# Nanobody mutations at an acidic site on a DUF59 protein

An exposed methionine, set in a helix beside acidic residues, marks one side of the site studied here. The other side combines more acidic helical residues with a loop bearing isoleucines and an asparagine. The target is a DUF59 domain-containing protein from a Candidatus Woesearchaeota archaeon, and the binder is a nanobody of 115 residues. All structures are predictions, and the binding outcomes are computed from their interfaces rather than measured.

Target sequence: MISKKELIEIFEDVIDPEINIDIWTMGLIYDYKIEKDRVWIKMTFTTPTCPFGPELIEEIKSKVLNKGLEFCDIDITFEPPWKPSEDLKEMLGIVD

Starting nanobody: QVQLQESGGGLVQAGGSLRLSCAASGSVSSRYTLTWYRQAPGKQREWVATMNKRGVPIYASSVEGRFTLSRDNAKNTVYLQMNSLKPEDTAVYYCNLRQGGDNYWGQGTQVTVSS

Computed backbone of the complex, before any changes:
């Protein structure tokens, strides 16, 4: 069984190649559920046409399964549309 | 627990160079994000540069081409090489380290650039 902290560390190790910031800090992870042998993840991308989406999904799945889990299920949604997280705005000095 | 210590600040003439250091001690992983911020008196804190977990640097447009990040993993230290310094670079510079969802801050180092 993976811990919450271990799962967040995986998200922090997955880098969005367009801005070079990890997907956790960007706020791309909307929800997750941890069970004994599986993880469910609900996430988004900055746009629906992200060309790196399949590669990012495979990277997340690979890292989760390498922790010894049997299943990693990823649901992609664009509802709500992605907005930069408050942490990302503060980190990069973005003003709405 | 992680502790950060900035060093290398000081007084320099415009056009000069300084190298700041952010030394990390304690429970430091090999996979952290390190960010430099700066804050001048009466101004909001400003992002300067970030080195992501893969060691790739990202720079604010105001410093790109003049500042360079590098990392020495043996010393758990990240350097900010600041060249072609301008009076508007005058600020207290802070490093921030992020790992495992936690944030750690240094106490800051003063950089003063005179004209």
């Amino acid at each position: 069984m993976i811990s919450k902290k271990e799962l967040i560390e995986i998200f922090e190790d997955v880098i969005d190649p367009e801005i070079n910031i990890d997907i956790w800090t960007m706020g791309l992870i909307y929800d997750y559920k941890i069970e004994k042998d599986r993880v469910w993840i609900k996430m988004t991308f900055t746009t629906p046409t992200c060309p790196f989406g399949p590669e990012l999904i495979e990277e997340i799945k690979s890292k989760v399964l390498n922790k010894g889990l049997e299943f990693c299920d990823i649901d992609i949604t664009f509802e709500p549309p992605w907005k930069p997280s408050e942490d990302l705005k503060e980190m990069l000095g973005i003003v709405d | 627990q992680v502790q950060l210590q900035e060093s290398g600040g000081g007084l320099v003439q415009a056009g000069g160079s300084l190298r700041l250091s952010c030394a990390a001690s304690g429970s430091v992983s090999s996979r952290y994000t390190l960010t430099w911020y700066r804050q001048a008196p009466g101004k909001q804190r400003e992002w300067v540069a970030t080195m992501n977990k893969r060691g790739v640097p990202i720079y604010a447009s105001s410093v790109e081409g003049r500042f360079t990040l590098s990392r020495d993993n043996a010393k758990n230290t990240v350097y900010l090489q600041m060249n072609s310094l301008k009076p508007e670079d005058t600020a207290v510079y802070y490093c921030n380290l992020r790992q495992g969802g936690d944030n750690y801050w240094g106490q800051g180092t003063q950089v003063t650039v005179s004209s």

Numbering is sequential along each chain and follows no antibody scheme. In the starting model, the binder's CDR2 lies against target Ile15, Asn20 and Ile21, its CDR1 reaches Asp13, and its CDR3 meets Glu12 and Thr25. Framework Trp47 rests on the methionine, target Met91. Each step mutates the best design so far, called the parent, and is compared with it.

## Step 1: glycine 101 to leucine

Predicted affinity for the target decreases, relative to the parent, when binder glycine 101 is changed to leucine. In the parent, this CDR3 glycine hydrogen-bonds through its backbone to target Glu12. The mutant cannot be placed with confidence, so its contacts are unknown. A side chain here may crowd the target helix or restrict a backbone shape that glycine allows. The parent is retained.

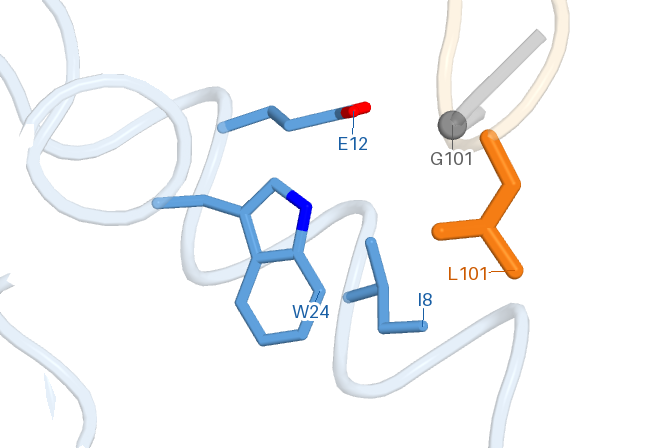
Glycine 101 to leucine, overlaid on the parent's pose near target Ile8, Glu12 and Trp24, with the old residue gray, the new one orange and target residues blue. Throughout, dashed lines are the polar contacts of just the one model drawn; the text goes by what most predictions agree on, which may be fewer bonds.

## Step 2: asparagine 52 to aspartate, isoleucine 58 to valine

With the parent as the baseline, changing asparagine 52 to aspartate and isoleucine 58 to valine in CDR2 lowers predicted affinity. Binder Asn52 rests on target Ile15 and hydrogen-bonds to the Asn20 backbone, while binder Ile58 lies against Asn20 and Ile21. No reliable pose emerges for the mutant. Aspartate removes an amide donor and brings negative charge to an acidic surface, and valine shortens a packing side chain. Either could be responsible, and neither is kept.

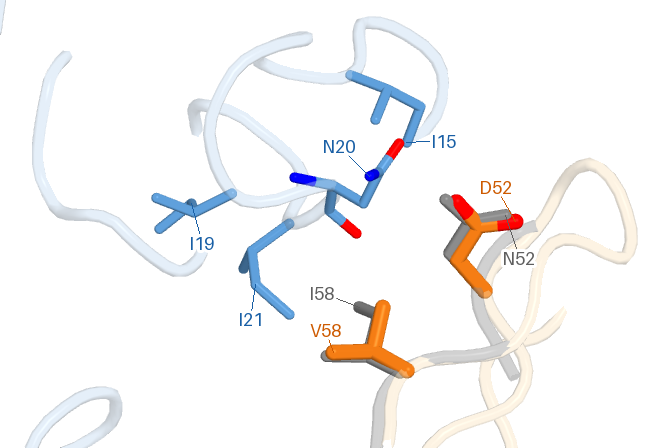
Asparagine 52 to aspartate and isoleucine 58 to valine, overlaid on the parent's pose beside target Ile15, Ile19, Asn20 and Ile21.

## Step 3: arginine 54 to leucine, isoleucine 58 to leucine

In silico, arginine 54 to leucine together with isoleucine 58 to leucine should lower affinity. Binder Arg54, in CDR2, forms a salt bridge with target Glu59, hydrogen-bonds to the Asp13 backbone and leans on Ile15, although it sits near the like charge of Lys63. The mutant's placement is uncertain. Leucine cannot replace arginine's polar interactions, but the altered branching at position 58, beside target Asn20 and Ile21, may also contribute. The parent stands.

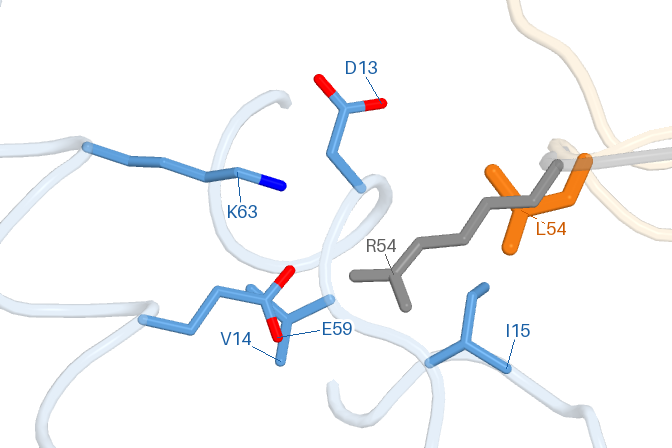
Arginine 54 to leucine, with target Asp13, Ile15, Glu59 and Lys63.

## Step 4: valine 56 to isoleucine, asparagine 103 to aspartate

Predicted affinity increases over the parent following valine 56 to isoleucine and asparagine 103 to aspartate. Binder position 56, in CDR2, lies against target Asn20 before and after, and the extra carbon may improve that fit. Position 103, in CDR3, makes no lasting contact in either form. The contacts do not show which mutation is responsible, and both pass into the new parent.

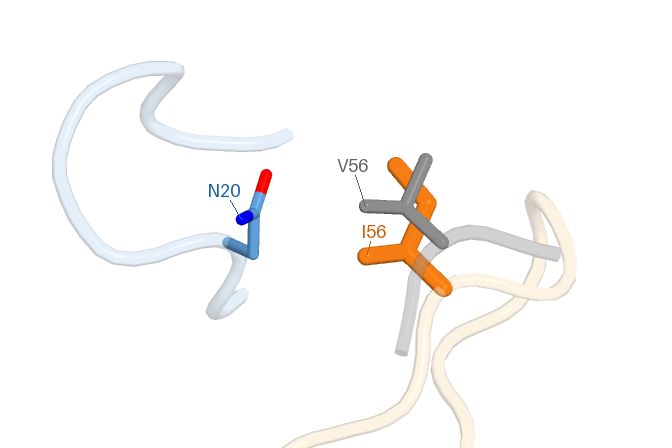
Valine 56 to isoleucine, beside target Asn20.

## Step 5: threonine 33 to arginine, glycine 100 to lysine

Against the new parent, threonine 33 to arginine with glycine 100 to lysine sharply lowers predicted affinity. Binder Thr33, in CDR1, only grazes target Asp22, and the backbone of Gly100, in CDR3, hydrogen-bonds to Glu12. The mutant has no dependable pose. Positive charge might seem suited to these acidic neighbours, but either long side chain may lack room. Both are discarded.

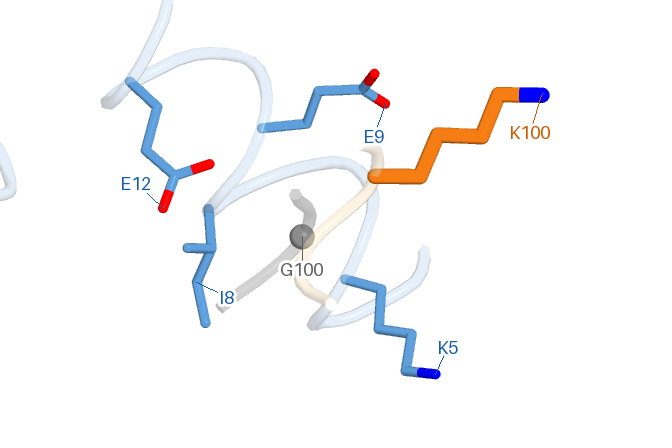
Glycine 100 to lysine, with target Lys5, Ile8, Glu9 and Glu12.

## Step 6: arginine 31 to histidine, asparagine 52 to leucine

In silico, arginine 31 to histidine combined with asparagine 52 to leucine should lower affinity greatly. Binder Arg31, in CDR1, forms a salt bridge with target Asp13, which a shorter, mostly neutral histidine is unlikely to preserve. Leucine could still cover target Ile15, but its side chain cannot hydrogen-bond to the Asn20 backbone as Asn52 does. The mutant's binding mode is unresolved, and the two effects cannot be separated. The parent is unchanged.

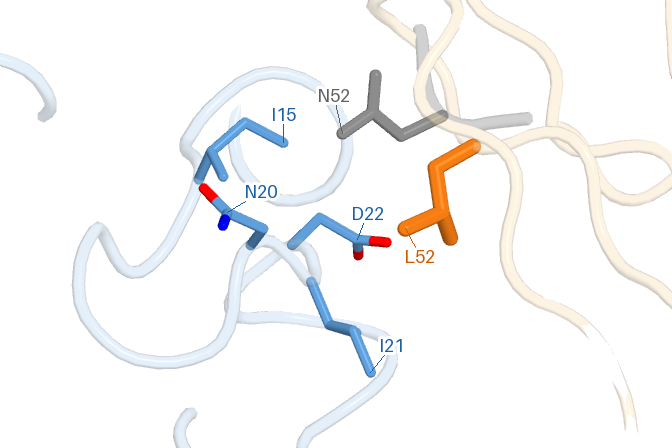
Asparagine 52 to leucine, with target Ile15, Asn20, Ile21 and Asp22.

## Step 7: arginine 98 to leucine, aspartate 102 to proline

Predicted affinity falls far below the parent's following arginine 98 to leucine and aspartate 102 to proline, both in CDR3. In this parent, binder Arg98 lightly touches target Glu12, Thr25 and Asp87, and Asp102 forms a salt bridge with Lys5. No convincing complex is obtained. The mutations remove charges that complement their surroundings, and proline may also distort the loop. Neither is carried forward.

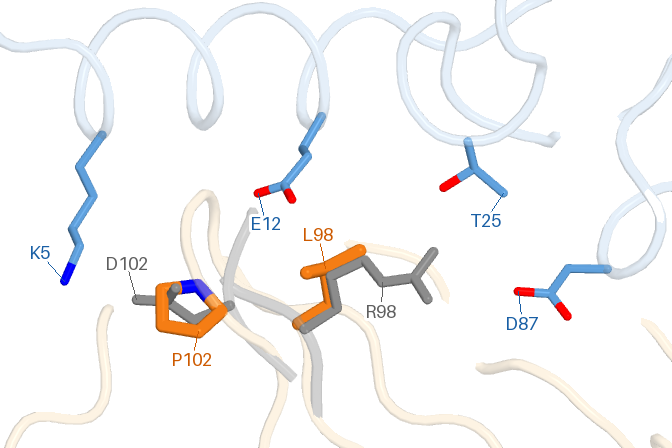
Arginine 98 to leucine and aspartate 102 to proline, overlaid on the parent's pose near target Lys5, Glu12, Thr25 and Asp87.

## Step 8: threonine 50 to alanine, arginine 98 to histidine

With the parent as the baseline, threonine 50 to alanine plus arginine 98 to histidine lowers predicted affinity substantially. Binder Thr50, in CDR2, only brushes target Met91, and Arg98 is also in light contact, so the contacts alone do not explain a loss this large. The mutant's pose is unreliable. This step and the previous one both remove a positive charge near target Glu12 and Asp87, a possible but untested common cause. The parent is kept.

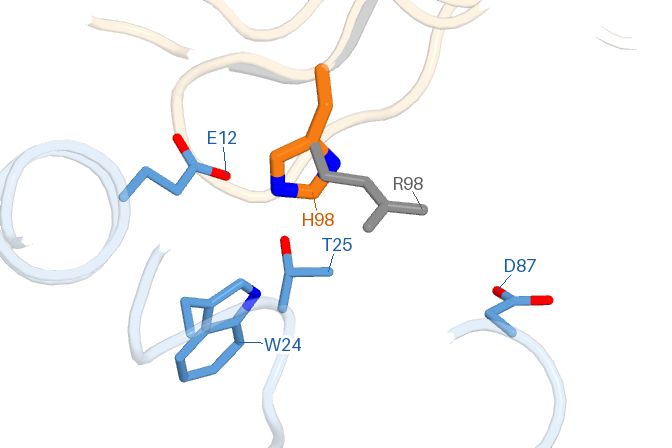
Arginine 98 to histidine, overlaid on the parent's pose near target Glu12, Trp24, Thr25 and Asp87.

## Step 9: isoleucine 56 to threonine, glycine 100 to tyrosine

In silico, isoleucine 56 to threonine with glycine 100 to tyrosine should lower affinity by a wide margin. Threonine offers less nonpolar surface to target Asn20, and tyrosine adds a ring where the binder's backbone meets Glu12. The mutant cannot be positioned reliably. Crowding at position 100 would fit step 5 as well, although neither step isolates it. Both mutations are dropped.

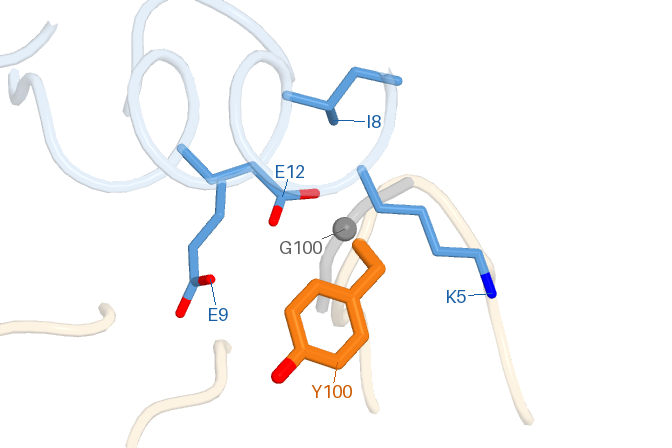
Glycine 100 to tyrosine, with target Lys5, Ile8, Glu9 and Glu12.

## Step 10: glycine 101 to tyrosine

Predicted affinity decreases steeply from the parent's following glycine 101 to tyrosine. The parent's backbone hydrogen bond to target Glu12 gives way to an undefined pose. As with leucine in step 1, a single mutation accounts for the loss, suggesting that this close approach needs glycine's small size or flexibility. Binder Gly101 stays.

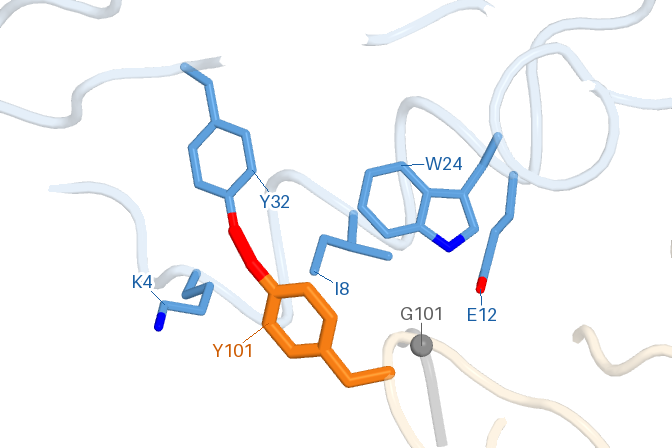
Glycine 101 to tyrosine, with target Lys4, Ile8, Glu12, Trp24 and Tyr32.

## Step 11: asparagine 52 to histidine

Measured against the parent's prediction, asparagine 52 to histidine greatly lowers computed affinity, and no trustworthy pose remains. Histidine can donate a hydrogen bond, but its ring probably cannot both fit against target Ile15 and reach the Asn20 backbone. A need for a compact, neutral amide would also fit the paired results with aspartate and leucine. Binder Asn52 is retained.

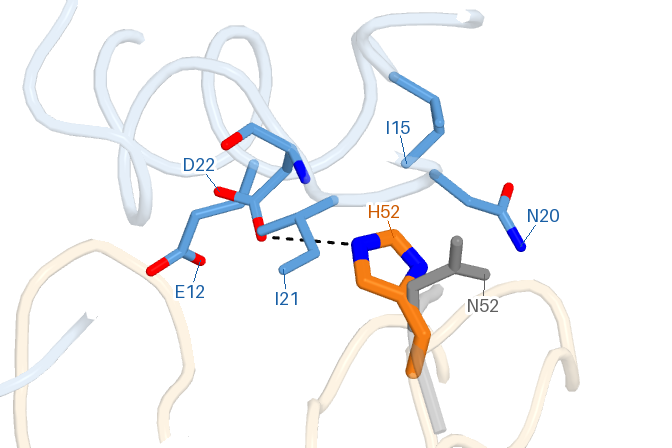
Asparagine 52 to histidine, with target Glu12, Ile15, Asn20, Ile21 and Asp22.

## Step 12: lysine 53 to valine

In silico, lysine 53 to valine should raise affinity. In the parent, this CDR2 lysine forms a salt bridge with target Glu12, hydrogen-bonds to the Glu9 backbone and lies along Glu12 and Asp13. Valine gives up those polar bonds and rests on Ile15. An exposed salt bridge must compete with water and restrain a flexible side chain, so a compact nonpolar contact may be worth more. This mutant becomes the parent.

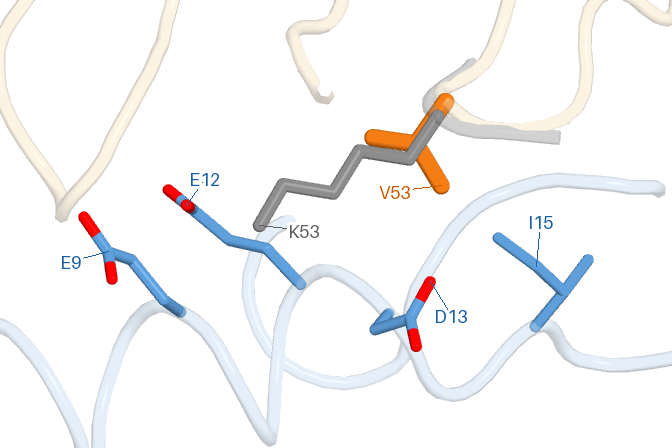
Lysine 53 to valine, with target Glu9, Glu12, Asp13 and Ile15.

## Step 13: isoleucine 56 to leucine

Predicted affinity decreases relative to the parent following isoleucine 56 to leucine. Binder Ile56 sits against target Asn20, whereas leucine only skims it. The two are isomers, so the difference probably lies in shape, with isoleucine's branch near the backbone better placed for this contact. Ile56 remains.

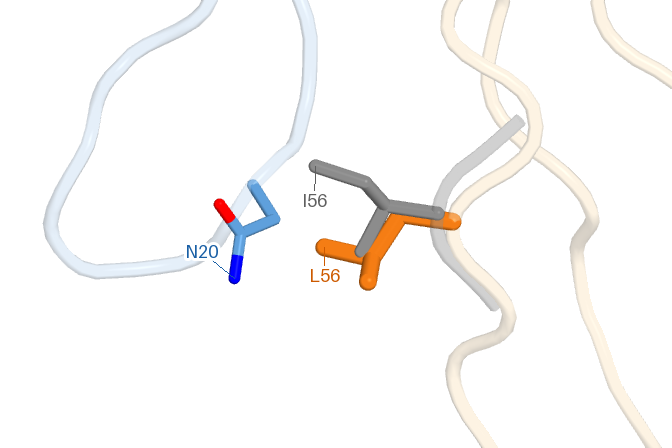
Isoleucine 56 to leucine, beside target Asn20.

## Step 14: threonine 35 to methionine, isoleucine 56 to tyrosine

With the parent as the baseline, threonine 35 to methionine together with isoleucine 56 to tyrosine raises predicted affinity. Binder position 35, in CDR1, touches target Met91 only lightly in both forms, and Tyr56 lies against Asn20 as isoleucine does. These similar contacts leave the gain unexplained. Both mutations enter the parent.

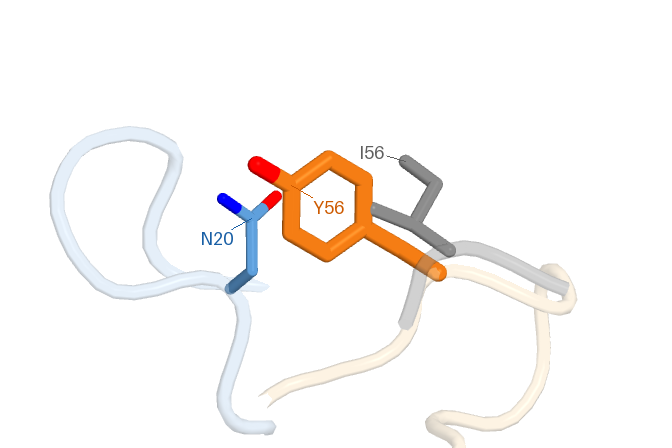
Isoleucine 56 to tyrosine, beside target Asn20.

## Step 15: tyrosine 56 to isoleucine

In silico, returning tyrosine 56 to isoleucine should raise affinity. Both residues contact target Asn20, and binder Ile58 loses its own contact with Asn20, so the contacts offer no clear reason. The mutant becomes the parent.

This design differs from that of step 12 only by Met35, so the net predicted gain belongs to that mutation. Its flexible, nonpolar side chain plausibly suits target Met91 better than threonine does.

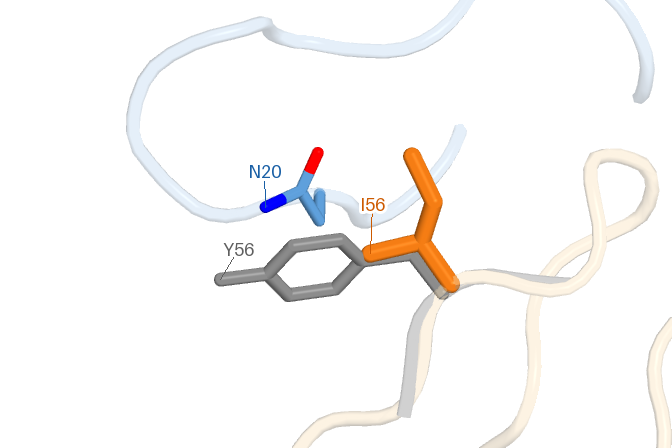
Tyrosine 56 to isoleucine, beside target Asn20.

## Step 16: leucine 34 to glycine

Predicted affinity is maintained at about the parent's level following leucine 34 to glycine. Neither residue at this CDR1 position makes a persistent target contact. The result says little about folding, since this side chain usually points into the nanobody core. The parent keeps Leu34.

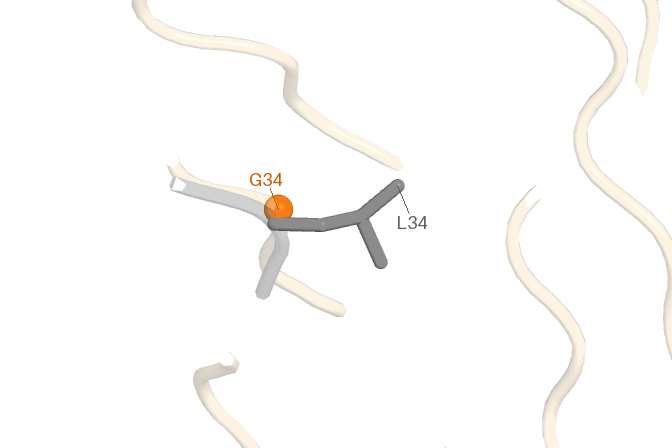
Leucine 34 to glycine, with no target residue close enough to be drawn.

## Step 17: arginine 31 to proline

Compared with the parent, arginine 31 to proline lowers predicted affinity. The salt bridge to target Asp13 disappears, the binder shifts, and proline comes to rest on target Tyr32. Binder Arg45 and Arg54 also lose their salt bridges to target Asp87 and Glu59. Arg31 may therefore help orient the whole nanobody, although proline's rigid backbone could contribute to the shift. The mutation is not kept.

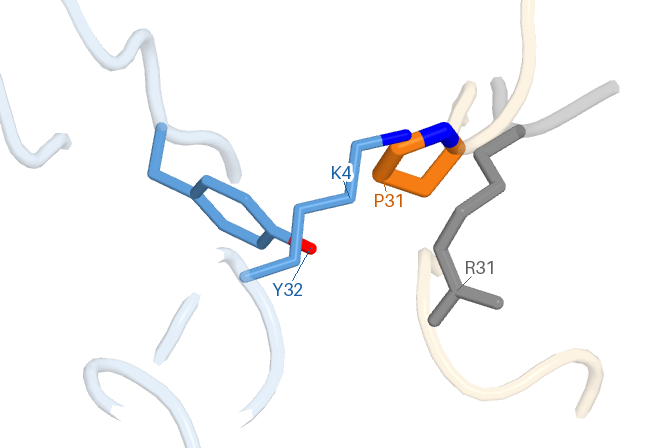
Arginine 31 to proline, with the parent overlaid on the new pose near target Lys4 and Tyr32.

## The resulting design

The best design is that of step 15, carrying threonine 35 to methionine, lysine 53 to valine, valine 56 to isoleucine and asparagine 103 to aspartate. Its predicted affinity is far above that of the starting nanobody, and its interface is modelled with moderate confidence. In this model, binder Met35 packs against target Met91, and Val53 lies on Glu12 and Asp13, so the Ile15 contact of step 12 is not a fixed feature.

Final sequence: QVQLQESGGGLVQAGGSLRLSCAASGSVSSRYTLMWYRQAPGKQREWVATMNVRGIPIYASSVEGRFTLSRDNAKNTVYLQMNSLKPEDTAVYYCNLRQGGDDYWGQGTQVTVSS

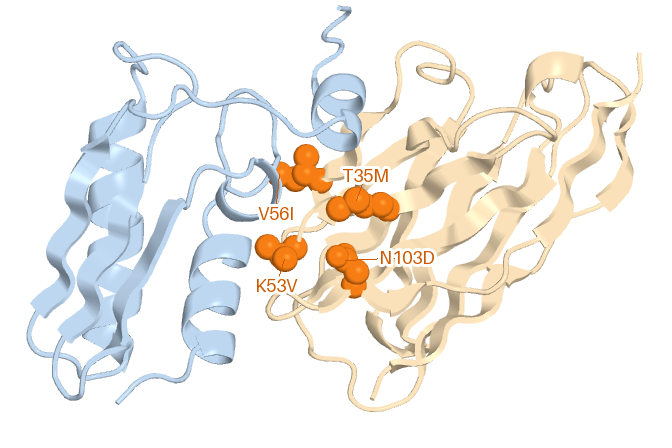
The final complex, with the target pale blue, the binder pale orange and side chains that differ from the start as orange spheres.

## What the target wants from a binder

The predictions favor arginines that meet the target's acidic residues: binder Arg31 with Asp13, Arg54 with Glu59 and Arg45 with Asp87. Arg98, which hydrogen-bonds to target Thr25, also appears worth keeping. Only Arg31 is tested alone, and Arg45 is never mutated.

Along target Glu12 to Ile21, the models favor closely fitting binder residues: a neutral amide at 52, valine over lysine at 53, and isoleucine over leucine or tyrosine at 56, with Ile58 against target Ile21. Binder Gly100 and Gly101 bring their backbone to target Glu12. Around target Met91 and Asp87, nonpolar and aromatic packing comes from binder Met35 and the unmutated Trp47 and Tyr37.

The predictions argue against bulky side chains at binder position 101 and probably 100, against replacing Asn52, and against proline at 31. They also give no support to adding positive charge simply because the site is acidic.